An arginine on a helix of the target, set among leucine and isoleucine side chains, was the most distinctive feature of this site: a positive charge beside a greasy patch. The target was the ABM domain-containing protein from Exiguobacterium, and the binder was a small helical minibinder. Every structure and every binding outcome below was computed; none was measured.

Target sequence: MSYGLIGKLTAVPGERETLLAILLEAATAMEREPTCTAYRVNVSLDDESIVVYEVWESIEAHQQSLSLETTQTLIGKARPILANIERLAVFEPRDGH

Starting binder sequence: SNTLFEYFSKEEIEELMESNKKRLKEQFKKIDELSPKERKELYEFRINFYKMLRDYEEYLKKQ

That arginine was Arg79. Around it the target offered Leu66 and Ile75 from its helices, Leu82 from a loop, and a strand running through Ala83, Asn84, Ile85, Glu86 and Arg87. Val12 and Pro13 formed a second greasy patch on a nearby loop. In the starting model the binder's N-terminal loop lay against Ile85 and its neighbors, helix 1 ran past Arg79 and Leu82, and helix 2 covered Val12, Pro13 and Ala83. Each step below changed one binder residue in the incumbent, the best design so far.

## Step 1: T3A

The first substitution, T3A, was in the binder's N-terminal loop. When introduced into this binder, it was predicted to improve binding to the target, and the variant became the incumbent. Thr3 had made no lasting contact with the target. Ala3 formed a backbone-to-backbone hydrogen bond with the target's Ile85 and lay against Ile85, Glu86 and Arg87. The smaller side chain probably let the loop settle closer to the strand. Some helix 2 contacts were lost, including those of the binder's Asn48 with Thr10 and Asn84.

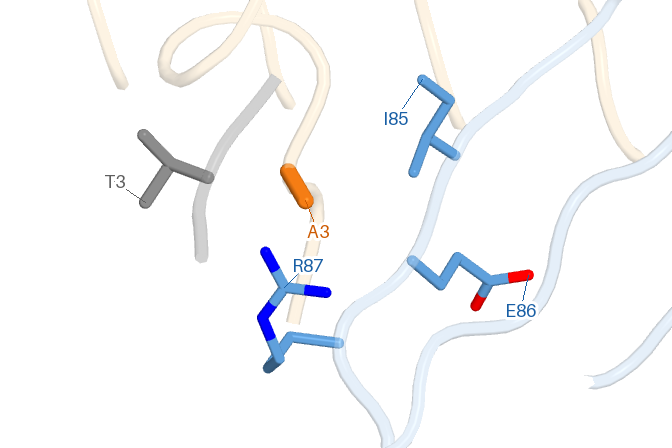
Close-up of T3A, with the old side chain in gray, the new one in orange and the target's Ile85, Glu86 and Arg87 in blue. Here and below, any dashes link polar atoms that lie close in one sampled model; the description keeps to bonds found in a majority of the models.

## Step 2: N20L

N20L was in helix 1. Its effect on binding, judged against the incumbent, was a predicted reduction, so Asn20 was kept. The Asn20 side chain had hydrogen-bonded to the backbone of the target's Leu82. Leu20 could not do that and rested on Ala83 instead, while the binder's Leu16 lost its contact with Leu82. The likely reason is that greasy contact did not repay the lost hydrogen bond.

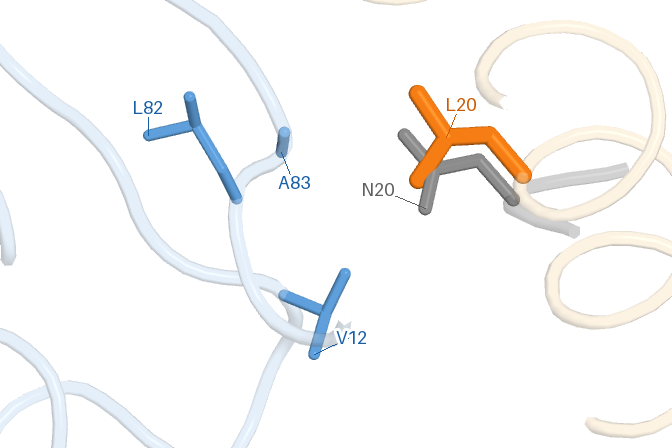
Close-up of N20L beside the target's Val12, Leu82 and Ala83.

## Step 3: Y7L

Y7L was in the N-terminal loop. With this substitution, the binder's engagement with the target was predicted to be preserved, at about the incumbent's level, and the incumbent stayed as it was. Tyr7 had covered Leu66 and Ile85 and hydrogen-bonded to Arg87; Leu7 kept only the contact with Leu66. In helix 2, the binder's Glu44 gained a hydrogen bond to the backbone of the target's Glu48. Leucine is still a sizeable greasy side chain, which may be why so little changed.

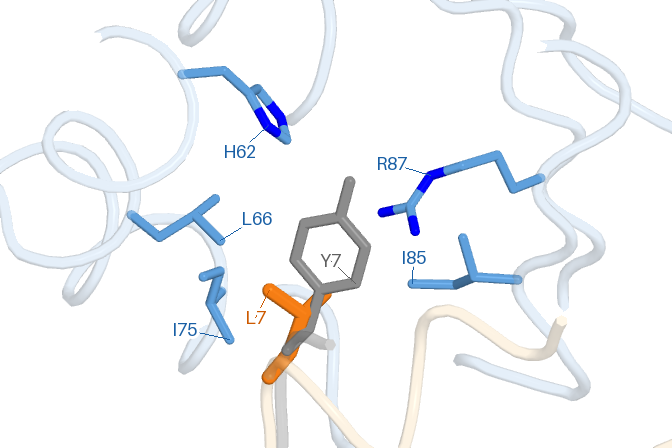
Close-up of Y7L beside the target's His62, Leu66, Ile75, Ile85 and Arg87.

## Step 4: E6K

E6K reversed a charge in the N-terminal loop. Scored the variant; the predicted verdict was detrimental, and Glu6 stayed. Glu6 had formed a salt bridge with the target's Arg87. Lys6 still lay against that arginine, but now with a positive charge facing another positive charge. Repulsion between the two is the probable cause.

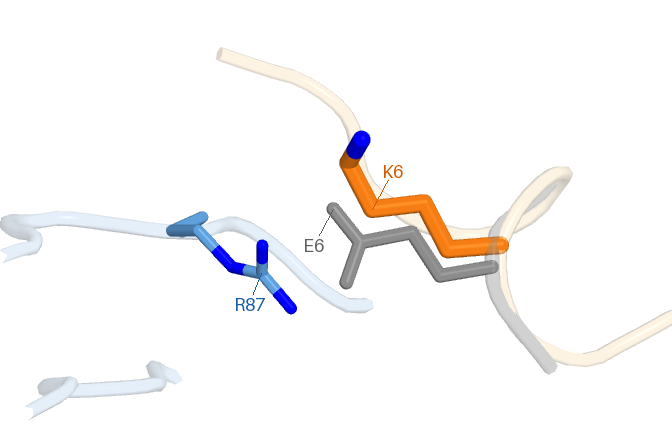
Close-up of E6K beside the target's Arg87.

## Step 5: F45W

F45W exchanged one aromatic residue for a larger one in helix 2. When introduced into this binder, it was predicted to impair binding to the target, and the incumbent was unchanged. Phe45 had packed against Val12, Pro13 and Ala83. Trp45 kept the first two and lost Ala83, even as the binder's Arg23 gained a hydrogen bond to the backbone of Pro80. The bulkier ring system presumably fitted this patch less well.

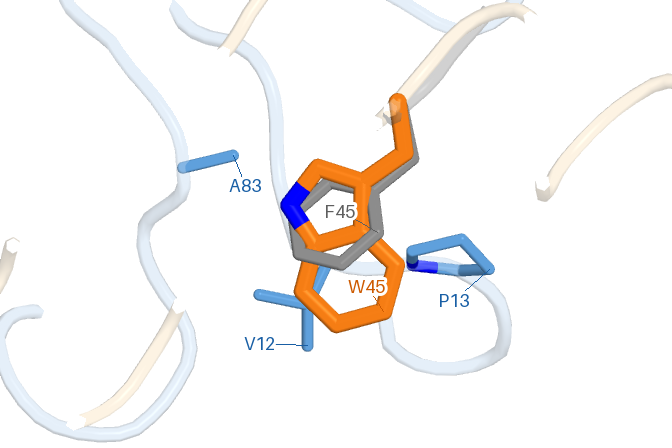
Close-up of F45W beside the target's Val12, Pro13 and Ala83.

## Step 6: L16W

L16W placed a large aromatic residue in helix 1. Its effect on binding, judged against the incumbent, was a large predicted reduction, and Leu16 was retained. Leu16 had rested on the target's Leu82. Trp16 touched Arg79 and Ala83 and hydrogen-bonded to the backbone of Leu82, so its own contacts grew. Its neighbors lost out: Asn20 no longer bonded to the Leu82 backbone, nor Asn2 to the target's Asn84. The added bulk probably disturbed the surrounding fit.

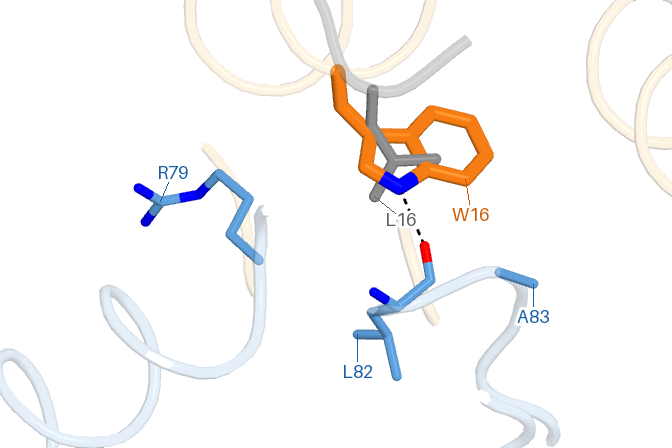
Close-up of L16W beside the target's Arg79, Leu82 and Ala83.

## Step 7: N20F

N20F returned to position 20 in helix 1, this time with an aromatic residue. With this substitution, the binder's engagement with the target was predicted to be badly impaired, and the incumbent kept Asn20. Phe20 covered Val12 and Ala83 but gave up the side-chain hydrogen bond to the Leu82 backbone. Elsewhere, Asn2 lost its bond to Asn84 and Ala3 its contact with Glu86. As with N20L, greasy surface seems a poor substitute here for a polar group, and the size of phenylalanine may have made matters worse.

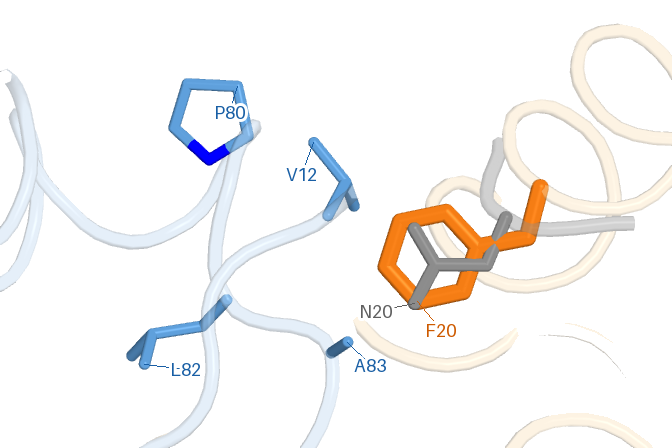
Close-up of N20F beside the target's Val12, Pro80, Leu82 and Ala83.

## Step 8: N48L

N48L replaced a polar residue with a greasy one in helix 2. Scored the variant; the predicted verdict was beneficial, and it became the incumbent, now carrying T3A/N48L. Asn48 had made only slight contact with the target's Thr10. Leu48 lay firmly against both Thr10 and Asn84. Contacts from Asn2 and Leu4 to Asn84 were lost, apparently at an affordable price. The gain probably came from the leucine burying more greasy surface than asparagine could.

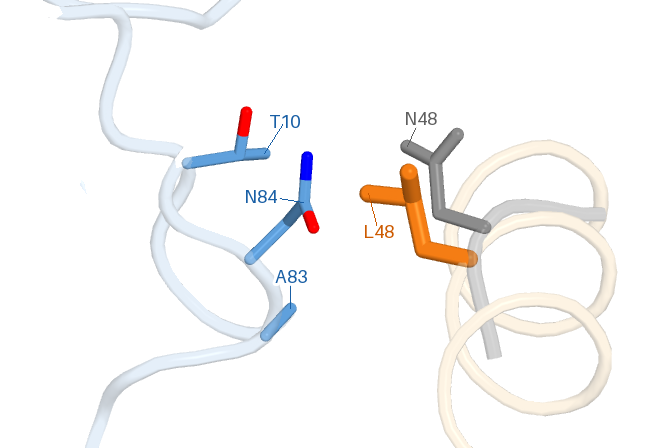
Close-up of N48L beside the target's Thr10, Ala83 and Asn84.

## Step 9: L16M

L16M put a different greasy side chain at position 16 in helix 1. When introduced into this binder, it was predicted to improve binding to the target, and T3A/N48L/L16M became the incumbent. Leu16 had only grazed Arg79 and Leu82, whereas Met16 packed against Arg79. In helix 2, Leu48 also reached Ala83 and Lys51 hydrogen-bonded to Asn84. Methionine's longer, more flexible chain may suit this spot, though the contacts do not show how much each change contributed.

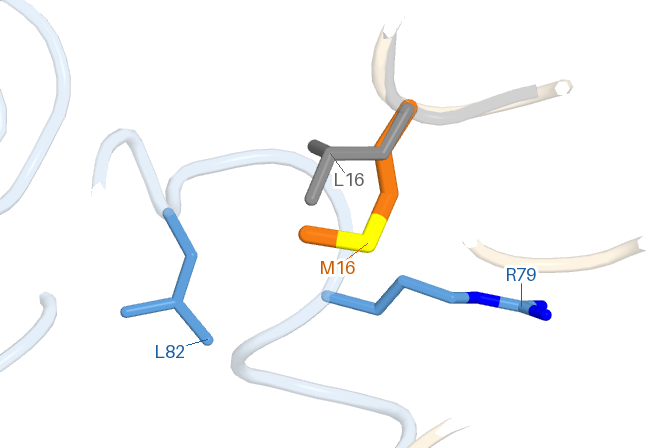
Close-up of L16M beside the target's Arg79 and Leu82.

## Step 10: A3P

A3P revisited the N-terminal loop. Its effect on binding, judged against the incumbent, was predicted to be neutral, and Ala3 was kept. Ala3 had bonded backbone to backbone with Ile85. Pro3 lost that bond, as expected of a residue with no backbone N–H, but still lay against Ile85 and Glu86 and added Arg87. The binder's Ser1 also lost its backbone bond with Arg87. The retained packing may have offset these losses.

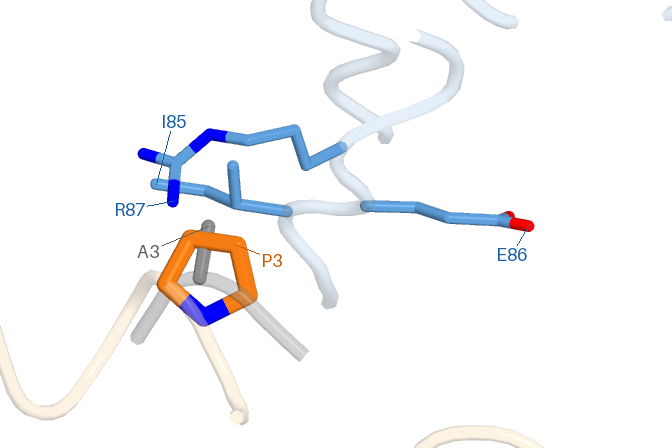
Close-up of A3P beside the target's Ile85, Glu86 and Arg87.

## Step 11: L4A

L4A trimmed a greasy side chain in the N-terminal loop. With this substitution, the binder's engagement with the target was predicted to be preserved, and the incumbent did not change. Leu4 had packed against Ile85; Ala4 made only glancing contact with it. Helix 2 also lost the contacts of Leu48 and Met52 with Ala83 and the bond from Lys51 to Asn84. These losses would suggest a penalty, and the contacts do not explain why none was predicted.

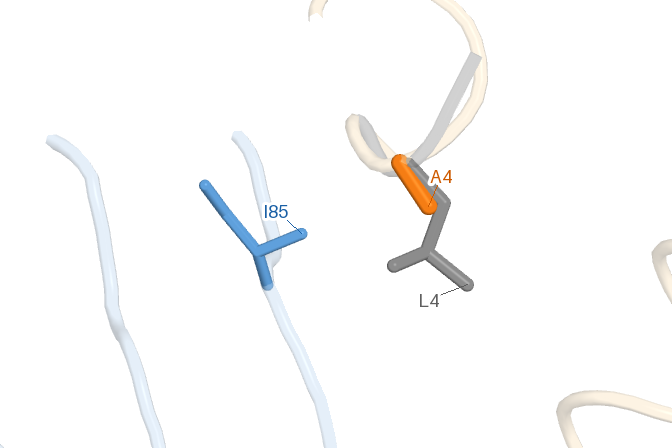
Close-up of L4A beside the target's Ile85.

## Step 12: M16Q

M16Q brought a polar side chain of similar length to position 16 in helix 1. Scored the variant; the predicted verdict was detrimental, and Met16 stayed. Met16 had packed against Arg79. Gln16 did so too, added contact with Pro80, and hydrogen-bonded to the backbone of both residues. Meanwhile, the binder's Glu12 lost its salt bridge with Arg79. The cost of burying a polar group may have outweighed the new hydrogen bonds.

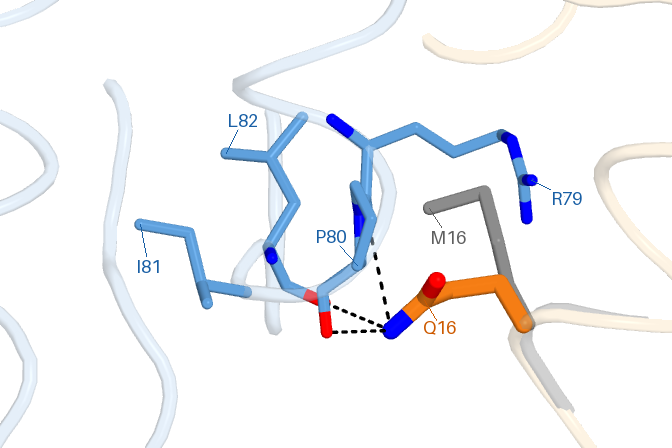
Close-up of M16Q beside the target's Arg79, Pro80, Ile81 and Leu82.

## Step 13: E12Q

E12Q removed a negative charge from helix 1. When introduced into this binder, it was predicted to have no real effect on binding to the target, and the incumbent kept Glu12. Glu12 had both packed against Arg79 and formed a salt bridge with it. Gln12, being neutral, kept only the packing. The bond from Lys51 to Asn84 was lost as well. The surviving contact with Arg79 was perhaps the more useful part.

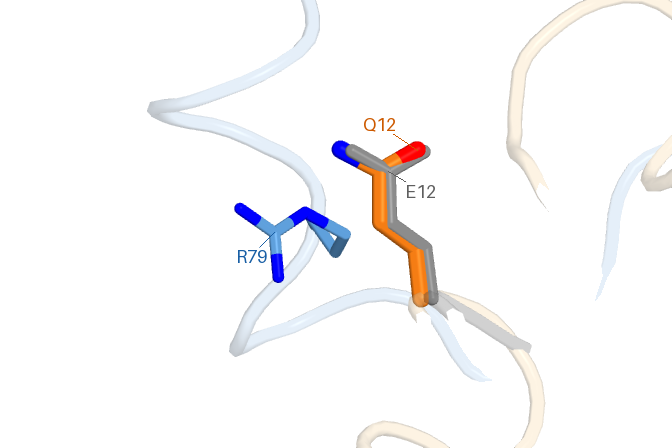
Close-up of E12Q beside the target's Arg79.

## Step 14: Y7S

Y7S cut a large aromatic residue in the N-terminal loop down to a small polar one. Its effect on binding, judged against the incumbent, was a large predicted reduction, and Tyr7 was retained. Tyr7 had covered Leu66, Ile75 and Ile85. Ser7 lost Leu66 and merely grazed the two isoleucines. Serine is probably too small and too polar to cover this greasy patch.

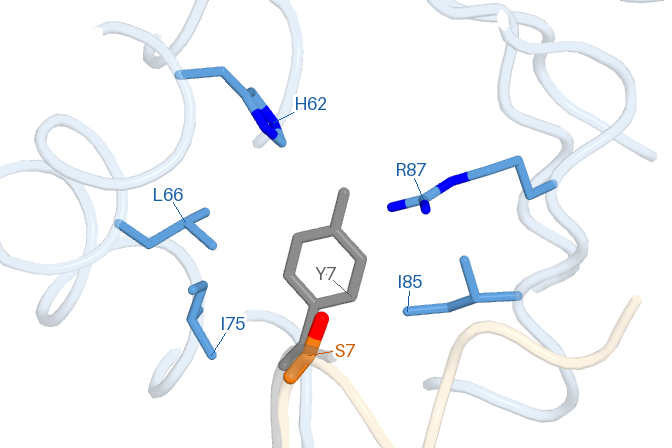
Close-up of Y7S beside the target's His62, Leu66, Ile75, Ile85 and Arg87.

## Step 15: N20A

N20A shortened the side chain at position 20 in helix 1. With this substitution, the binder's engagement with the target was predicted to be severely impaired, and Asn20 remained. Its side chain had hydrogen-bonded to the Leu82 backbone, while Ala20 made no lasting contact at all. Contacts of Ala3 with Glu86 and of Leu48 with Ala83 also went. The missing hydrogen bond is the likeliest cause, since it was lost in every variant tried here.

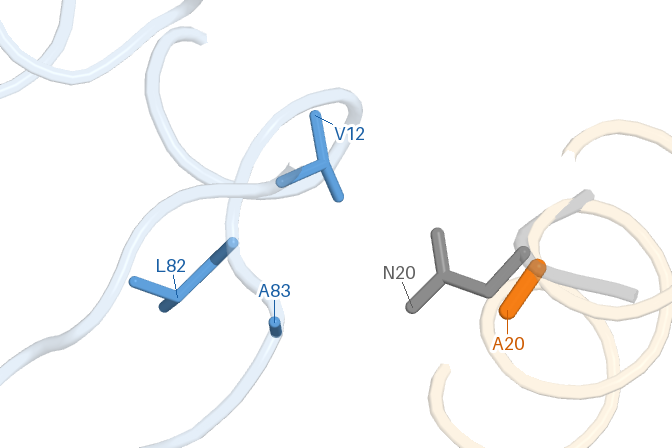
Close-up of N20A beside the target's Val12, Leu82 and Ala83.

## Step 16: Y7T

Y7T tried a mid-sized, partly polar residue at position 7 in the N-terminal loop. Scored the variant; the predicted verdict was detrimental, and the incumbent kept Tyr7. Thr7 still packed against Ile75 and Ile85 but no longer reached Leu66. In helix 2, Leu48 and Met52 lost Ala83. Threonine probably covers too little of the patch, though it was predicted to do less harm than serine.

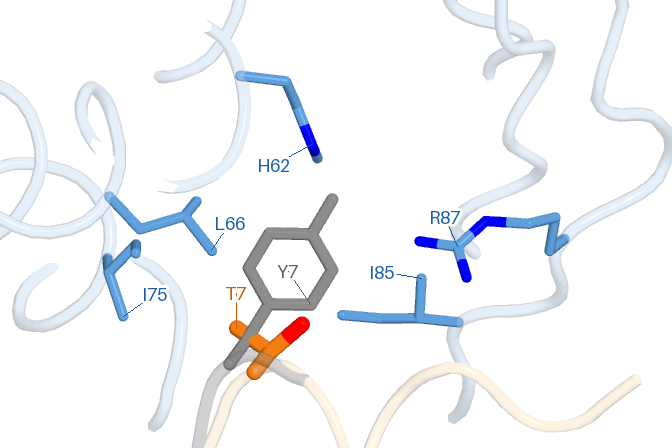
Close-up of Y7T beside the target's His62, Leu66, Ile75, Ile85 and Arg87.

## Step 17: E6I

E6I replaced a charged residue with a greasy one in the N-terminal loop. When introduced into this binder, it was predicted to leave binding to the target about the same, and Glu6 was kept. The salt bridge between Glu6 and Arg87 disappeared, and Ile6 only skimmed Leu66 and Arg87. The binder's Ser1 gained a side-chain hydrogen bond to the Arg87 backbone, which may have softened the loss.

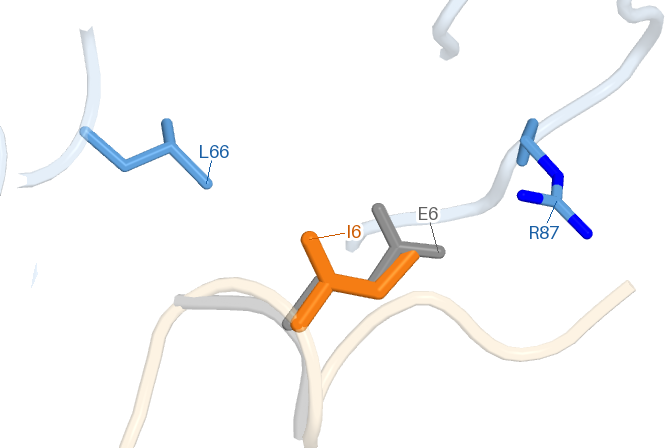
Close-up of E6I beside the target's Leu66 and Arg87.

## The resulting design

The best design overall was the incumbent from step 9, carrying T3A/N48L/L16M. It was predicted to bind far better than the starting design.

Best binder sequence: SNALFEYFSKEEIEEMMESNKKRLKEQFKKIDELSPKERKELYEFRILFYKMLRDYEEYLKKQ

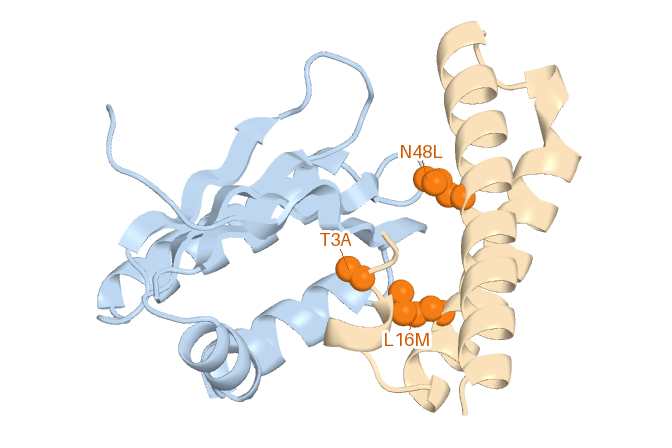
The whole final complex, with the target in pale blue, the binder in pale orange and the side chains that differ from the start as orange spheres.

## What this target wants from a binder

The predictions favor asparagine at position 20 most consistently. Its side chain hydrogen-bonded to the Leu82 backbone, and leucine, phenylalanine and alanine all lost both that bond and predicted affinity. Position 7 calls for a large side chain over Leu66, Ile75 and Ile85: leucine roughly matched tyrosine in an earlier incumbent, while threonine and especially serine fell short.

Beside Arg79, position 16 favors a slim, greasy side chain. Methionine was preferred to leucine, glutamine was worse, and tryptophan was much worse. In helix 2, leucine at 48 was favored over asparagine against Thr10 and Asn84, and phenylalanine at 45 over tryptophan against Val12, Pro13 and Ala83.

Other positions look more forgiving. Alanine at 3 improved on threonine, but proline did about as well. Leu4 could be trimmed to alanine at no predicted cost. The salt bridges to Arg79 and Arg87 also seem dispensable, since neutral residues at 12 and 6 held their ground. A positive charge facing Arg87 is best avoided.

Two cautions follow for anyone designing against this site. Extra contacts did not guarantee a better prediction, as tryptophan and glutamine at position 16 showed. And several substitutions shifted contacts elsewhere in the interface, so the reasons given here remain inferences.